Designing a minibinder against Immunity protein 53

The target was Immunity protein 53 from Actinomycetes.

Target sequence: MSAFRFVQDWYAAQCDGEWEHEFGMTIKTLDNPGWIFEIDIAHTSADGRRLTKALTEPGPARWIWSWCDGRKFGAACDPASLEDAFARFRAFIEKTL

Starting binder sequence: QRTEAFMVTDPRGRIVVLLVRYPPEEGEDGLKSRAVPVVSAYLRERHGLTAAEVAEIERQIRQ

The two are predicted to dock like this:
Amino acid sequence: MSAFRFVQDWYAAQCDGEWEHEFGMTIKTLDNPGWIFEIDIAHTSADGRRLTKALTEPGPARWIWSWCDGRKFGAACDPASLEDAFARFRAFIEKTL
Amino acid sequence: QRTEAFMVTDPRGRIVVLLVRYPPEEGEDGLKSRAVPVVSAYLRERHGLTAAEVAEIERQIRQ
Repeated sequence: MSAFRFVQDWYAAQCDGEWEHEFGMTIKTLDNPGWIFEIDIAHTSADGRRLTKALTEPGPARWIWSWCDGRKFGAACDPASLEDAFARFRAFIEKTL
Repeated sequence: QRTEAFMVTDPRGRIVVLLVRYPPEEGEDGLKSRAVPVVSAYLRERHGLTAAEVAEIERQIRQ
């Protein structure tokens, strides 16, 4: 299963007629350039789970940054690494970070 | 030296994540100290912010 499909399915699973009217996700571009992905985990089974900010640089011009403050997960990355940012969320949810 | 990401949003809502090199023994204060000139140069050049707008962001970083 692709990391994009994971994010899509996870979001759909949170939608219960109430959660999606208060919480959600955003995907925006960065001025760098790059991507920023943010998704609420508040009032989900992951509520309160934190991730200390972590930067990885897997190659030239490739960077992925991720964090979570217990209510919202975030990841930012270079223009070519959006799938990797989604994979960071999957690993965070599956507790494999 | 260590590299860390530093995120800033300008008054128009544009978001940039800058990679800042700093001495890890100085901790968060060292990161902020090194981030200020990097952020300031970026915002003046790329975002077209006024000196006053940039100074306010610099002040907030130092807090």

All structures and changes in binding described here were predicted by computer, and none was measured.

The first design carried A5P and L18F, and it ranked better than the starting binder. On the binder's first strand, Ala5 had touched the target's Trp65, and proline reached both that ring and the target's Leu55. On the second strand, Phe18 grazed the target's Asn32, where leucine had made no lasting contact. Wider nonpolar coverage by proline may have helped, though other contacts shifted and neither mutation was tested alone. This design became the current lead.

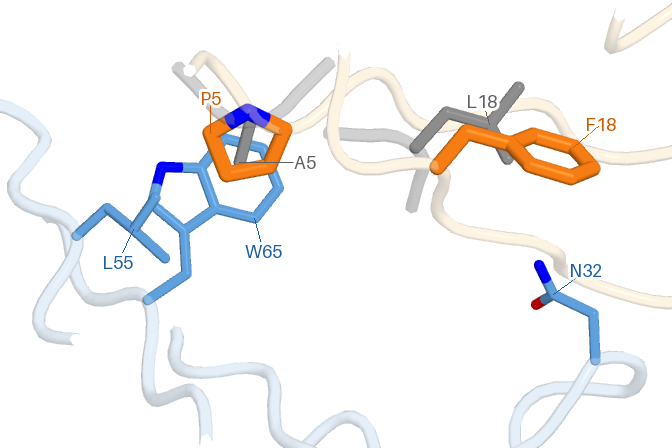
A5P and L18F, with old side chains in gray, new ones in orange, and the target's Asn32, Leu55 and Trp65 in blue. Each close-up shows one of several predicted models, with close polar atoms joined by dashes; some don't hold up in repeat predictions, and the text doesn't count them.

Adding G27T and P37E gave a design that was superior by the score, and both were kept. Neither position, one in a loop and one in the first helix, held a contact with the target before or after. Elsewhere, the binder's Met7 gained the target's Trp67, while its Arg14 and Asp10 approached the target's Asp31 and its His47 let go of it. These mixed shifts offered no clear explanation.

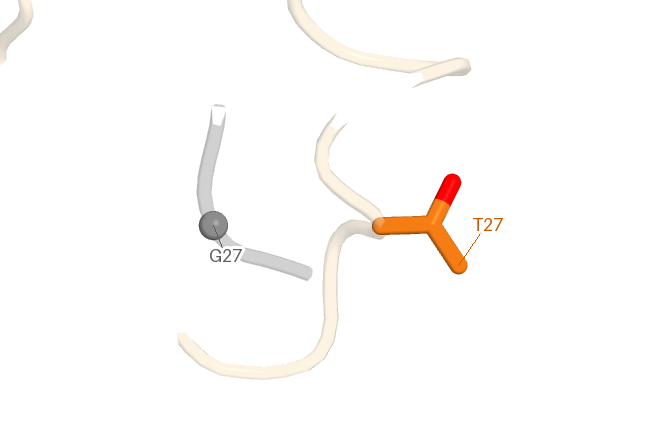
G27T, with the old binder laid onto the new pose and no target residue close enough to draw.

V16T with L19K ranked far worse than the current lead. On the binder's second strand, Val16 had rested against the target's Asp31 and Asn32, which threonine only skimmed. Leu19 had lain against the target's Leu55 and Trp63, and lysine traded Leu55 for Trp65. A charge on this oily patch was plausibly costly, although either mutation could have been responsible.

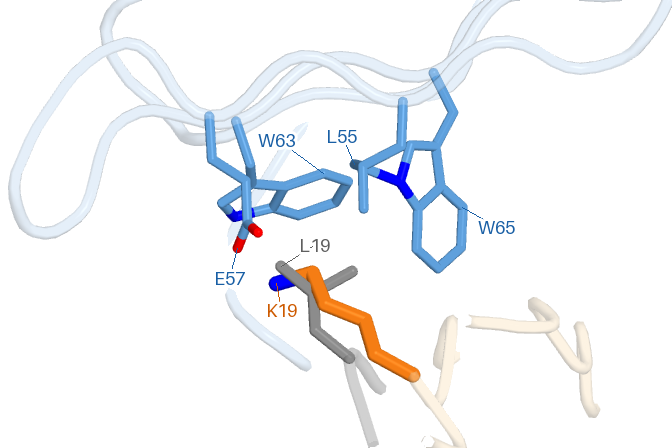
L19K with the target's Leu55, Glu57, Trp63 and Trp65.

At the same positions, V16E and L19M proved far inferior by the score. Methionine kept both of leucine's partners, but glutamate put a negative charge beside the target's Asp31, and the binder's Tyr42 lost its hydrogen bond to that residue's backbone. Repulsion between the acids was a likely cause, without ruling out a cost from methionine.

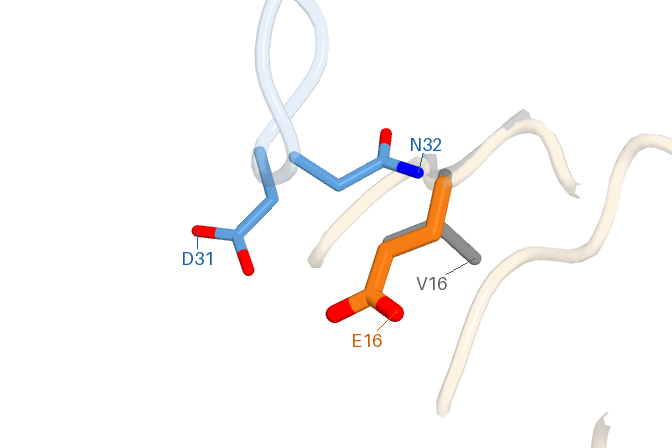
V16E beside the target's Asp31 and Asn32.

The design with V17S and Y42Q ranked far worse. The binder's Val17 had nestled among the target's Leu30, Trp63 and Trp65. Serine kept the backbone hydrogen bond to the target's Asn32 and added a bond to Trp65, but gave up the packing. In the binder's helix, Tyr42 had hydrogen-bonded to both the backbone and side chain of the target's Asp31, whereas glutamine found no stable partner. Both losses probably mattered.

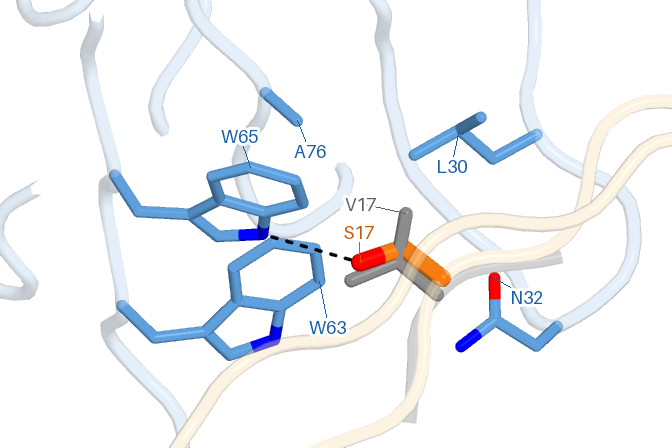
V17S among the target's Leu30, Asn32, Trp63, Trp65 and Ala76.

V38T, made alone, ranked better and was carried into the current lead. Neither valine nor threonine at this helix position made steady contact with the target. Around the target's Asp31, however, the binder's His47 regained its hydrogen bond and packing, its negatively charged Asp10 was no longer close, and its Val16 lost contact. The benefit may have been indirect, through a better seating of the helix beside that target loop.

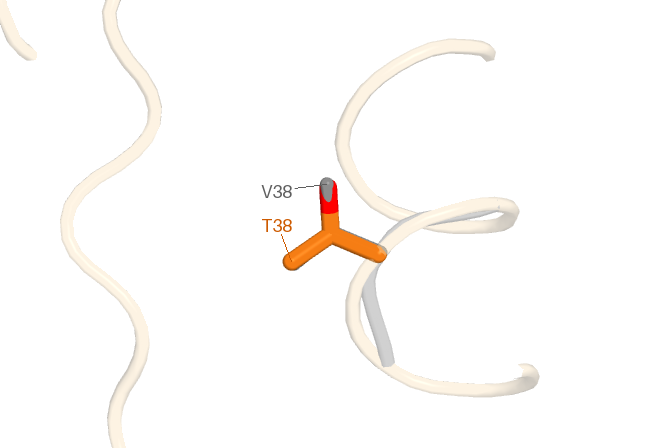
V38T, with no target residue near enough to be drawn.

With V17I and H47Y, the design ranked about the same, so the current lead stayed. Isoleucine preserved valine's contacts with the target's Leu30, Trp63 and Trp65 and its backbone bond to Asn32. Tyrosine, like histidine, lay against the target's Asp31 and hydrogen-bonded to it. Each replacement apparently did much the same job as the original.

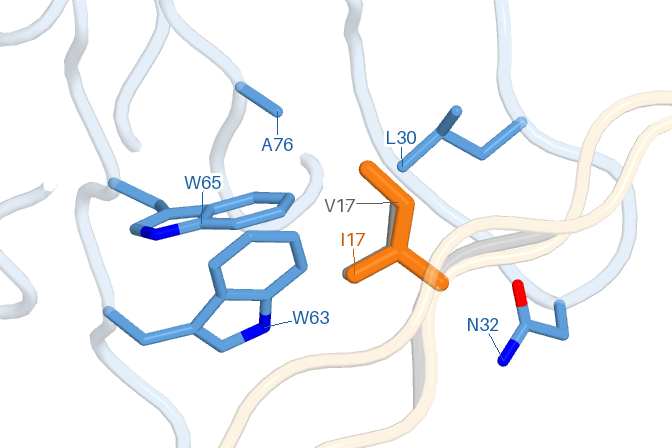
V17I among the target's Leu30, Asn32, Trp63, Trp65 and Ala76.

The single mutation L19V was far inferior by the score. Valine still touched the target's Leu55 but no longer reached Trp63, and the binder's Thr3 and Pro5 also came away from Leu55. Being nonpolar was evidently not enough here: leucine's reach seemed to help seat the neighboring strand as well.

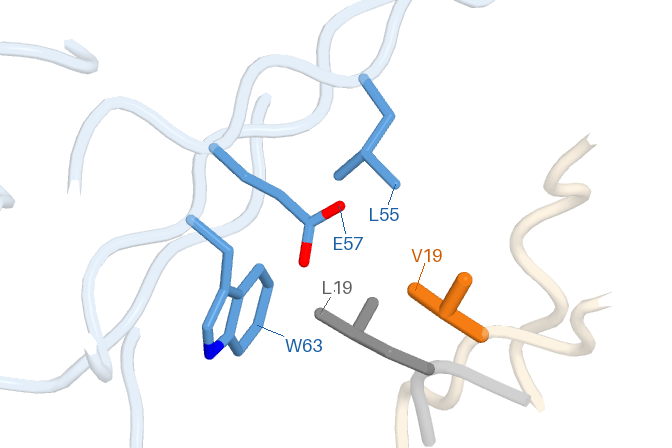
L19V with the target's Leu55, Glu57 and Trp63.

Combining R21K and Y42R produced a design that ranked far worse. The binder's Arg21, on the second strand, had formed a salt bridge with the target's Glu57, which the shorter lysine hardly reached. Arginine at position 42 kept none of tyrosine's contacts with the target's Asp31 and Asn32. A complementary charge seemed of little use without suitable geometry, though each mutation's share of the loss was unknown.

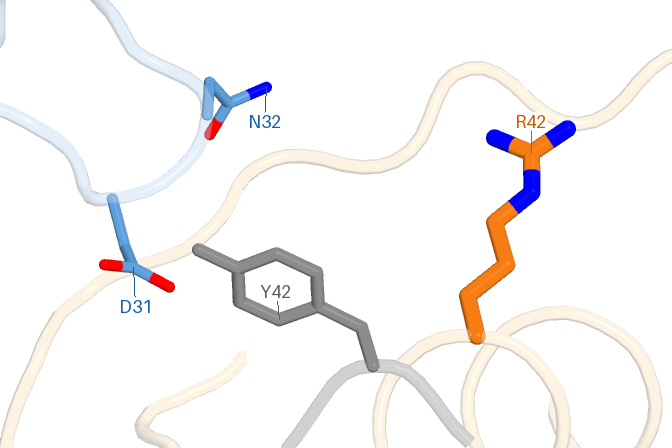
Y42R with the target's Asp31 and Asn32.

M7N together with R21L also ranked far worse. From the binder's first strand, Met7 had stretched across the target's Ile36, Trp65 and Trp67, while the short, polar asparagine merely brushed Trp65. Leucine at position 21 had no charge to offer the target's Glu57 and lost contact. The design thus gave up nonpolar packing and a salt bridge at once.

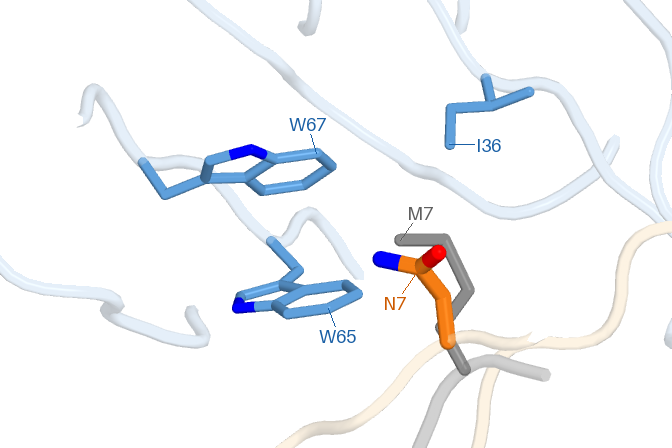
M7N with the target's Ile36, Trp65 and Trp67.

P5R and M7Q made the design far inferior to the current lead by the score. Arginine lay along the target's Lys53, Trp65 and Trp67, abandoning proline's contact with Leu55 and bringing positive charges together. Glutamine, though close to methionine in size, only grazed the target's Ile36. As with asparagine, this suggested that a polar amide suited position 7 poorly, but neither was tested alone.

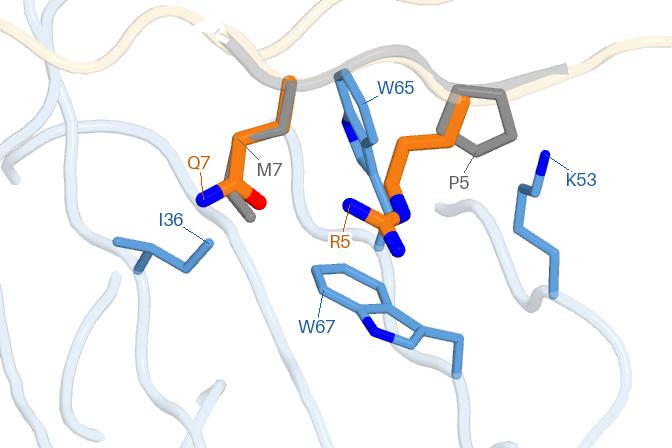
P5R and M7Q with the target's Ile36, Lys53, Trp65 and Trp67, the old binder laid onto the new pose.

Next came I15F and F18Y on the second strand, which ranked far worse. Phe15 kept isoleucine's packing against the target's Leu30 and its backbone hydrogen bond with Asp31, and it also reached the target's Lys28 and Ile36. Tyr18 had a lighter hold on the target's Asn32 than phenylalanine had. The contacts did not explain so large a drop, and touching more of the target was no guarantee of better predicted binding.

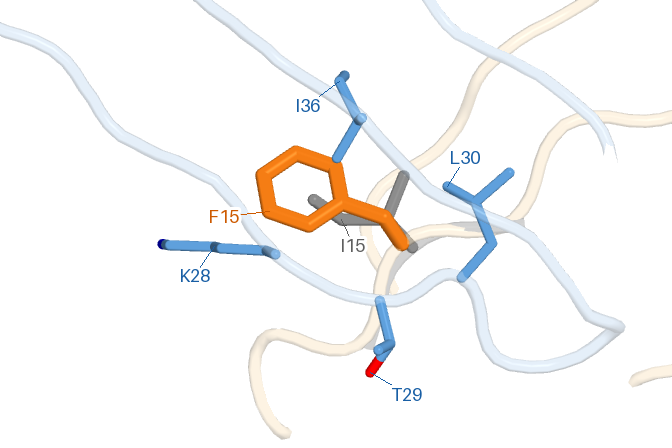
I15F with the target's Lys28, Thr29, Leu30 and Ile36.

On its own, T3G ranked far worse. The binder's Thr3 had leaned on the target's Leu55. Glycine lost that contact, and the binder's Pro5 lost Leu55 too. Threonine favors strands while glycine makes a backbone more flexible, so the mutation may have loosened the first strand besides removing a side chain.

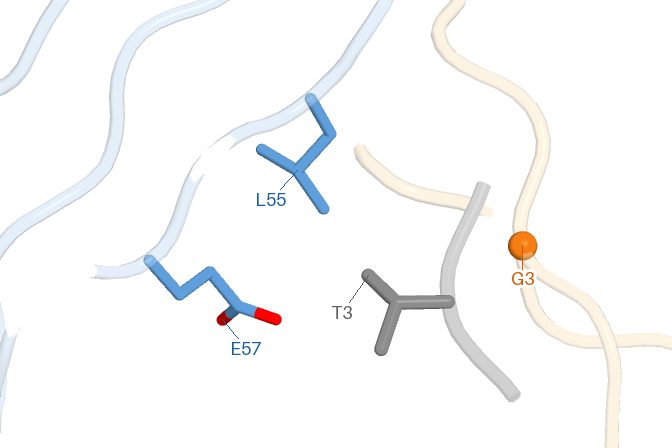
T3G with the target's Leu55 and Glu57.

Y42F was inferior by the score. Phenylalanine still rested against the target's Asn32, but without the hydroxyl it could not hydrogen-bond to the target's Asp31, and the binder's His47 lost its grip there too. A new salt bridge from the binder's Arg14 to Asp31 did not make up the difference. Because only the hydroxyl was removed, this was good evidence that its bonds contributed to predicted binding.

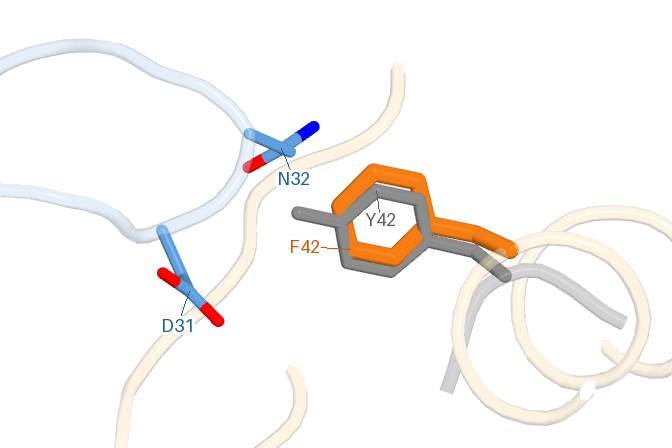
Y42F beside the target's Asp31 and Asn32.

The L19A design ranked far worse. Alanine reached neither Leu55 nor Trp63 on the target, and the binder's Thr3 and Pro5 again slipped off Leu55. As with valine, a shorter side chain appeared to leave this patch underfilled.

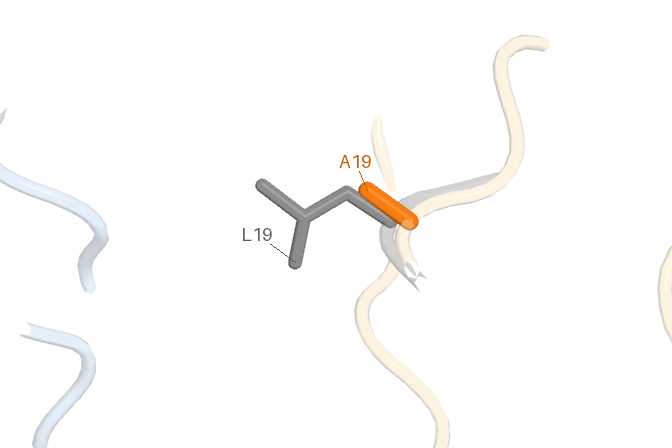
L19A, with the old binder laid onto the new pose and no target residue within drawing range.

L19Q was likewise far inferior by the score. Glutamine made only glancing contact with the target's Leu55 and Glu57 and lost Trp63, and the binder's first strand once more released Leu55. Length alone seemed insufficient when the side chain ended in a polar group.

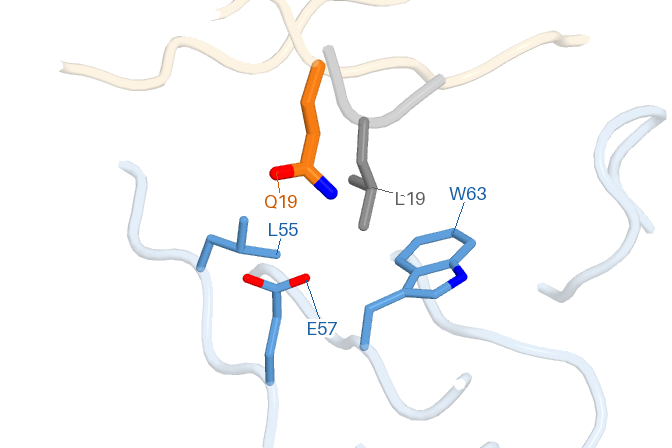
L19Q with the target's Leu55, Glu57 and Trp63.

Pairing I15V with L19I gave a design that ranked worse. Both positions kept their target partners, Leu30 and the Asp31 backbone for Val15, and Leu55 and Trp63 for Ile19. Yet the binder's Thr3 and Pro5 lost Leu55. Isoleucine branches closer to the backbone than leucine and may have fitted less well, though the smaller Val15 could also have contributed.

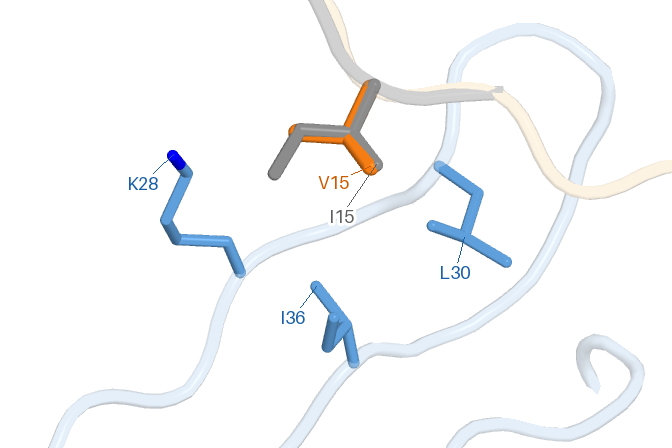
I15V with the target's Lys28, Leu30 and Ile36.

E4D and F18W together ranked far worse. In the current lead, Glu4 had no lasting target contact and Phe18 lay against the target's Asn32. The new design could not be placed reliably on the target, so its contacts were unknown. Tryptophan's bulk may have been hard to accommodate, but that remained a guess.

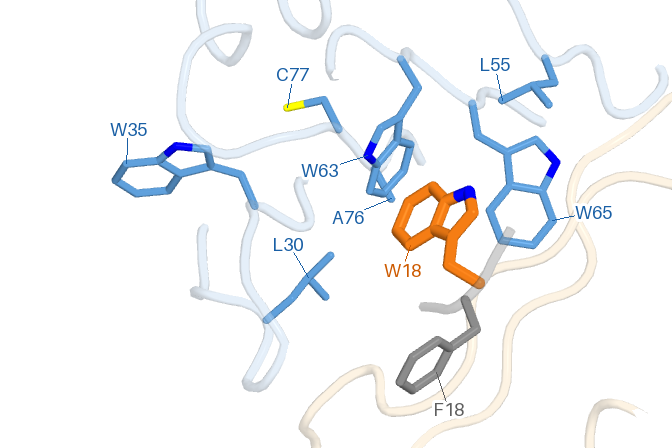
F18W, with the variant laid onto the earlier design's pose, and the target's Leu30, Trp35, Leu55, Trp63, Trp65, Ala76 and Cys77.

Y42N left the design far inferior by the score. Asparagine lost tyrosine's hydrogen bonds to the target's Asp31 and its packing against Asn32, and the binder's Val16 and Phe18 also left Asn32. A salt bridge from the binder's Arg46 to Asp31 did not compensate. Since phenylalanine had cost less, the ring probably mattered in its own right, besides positioning the hydroxyl.

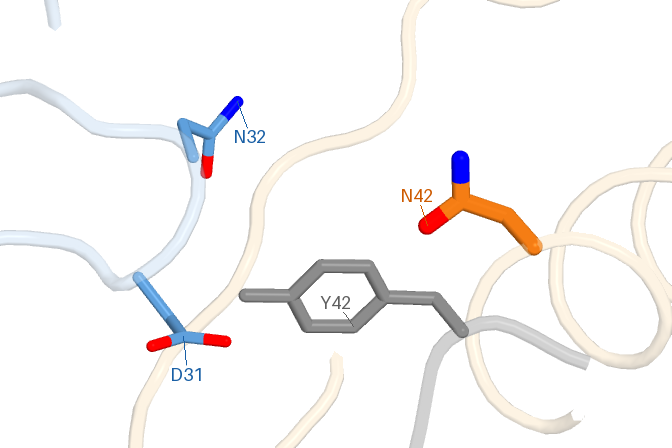
Y42N with the target's Asp31 and Asn32.

The best design overall was the one that added V38T to A5P, L18F, G27T and P37E. It ranked far better than the starting binder, and its interface was predicted with confidence.

Final binder sequence: QRTEPFMVTDPRGRIVVFLVRYPPEETEDGLKSRAVETVSAYLRERHGLTAAEVAEIERQIRQ

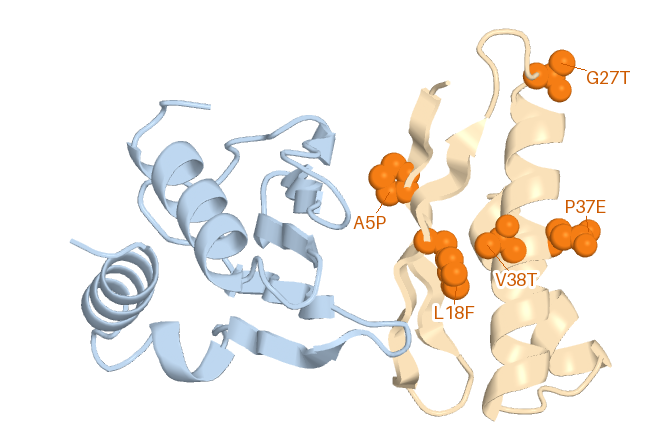
The whole final complex, with the target in pale blue, the binder in pale orange, and side chains that differ from the start as orange spheres.

The predictions favored a binder that covered the target's nonpolar strands with closely fitted side chains. The clearest case was leucine at binder position 19, against the target's Leu55 and Trp63, with the binder's Thr3 and Pro5 also meeting Leu55. Evidence from paired mutations supported methionine at position 7 over the target's Ile36, Trp65 and Trp67, and valine or isoleucine at position 17 among its Leu30, Trp63 and Trp65. It also supported keeping the binder's Ile15, Val16 and Phe18 along the target's Leu30, Asp31 and Asn32.

For polar contacts, the predictions favored tyrosine at binder position 42, with both ring and hydroxyl engaging the target's Asp31 and Asn32 loop. Histidine or perhaps tyrosine at position 47 supplied another hydrogen bond to Asp31, and arginine at position 21 paired with the target's Glu57. Thr38, and Thr27 with Glu37, helped without steadily touching the target. The changes to avoid, by these predictions, were shortening the binder's Leu19, putting glycine at position 3 and replacing Tyr42. With less certainty, they also included polar or charged side chains on the target's tryptophan patch, an acid at position 16 beside its Asp31, and extra bulk at binder positions 15 and 18.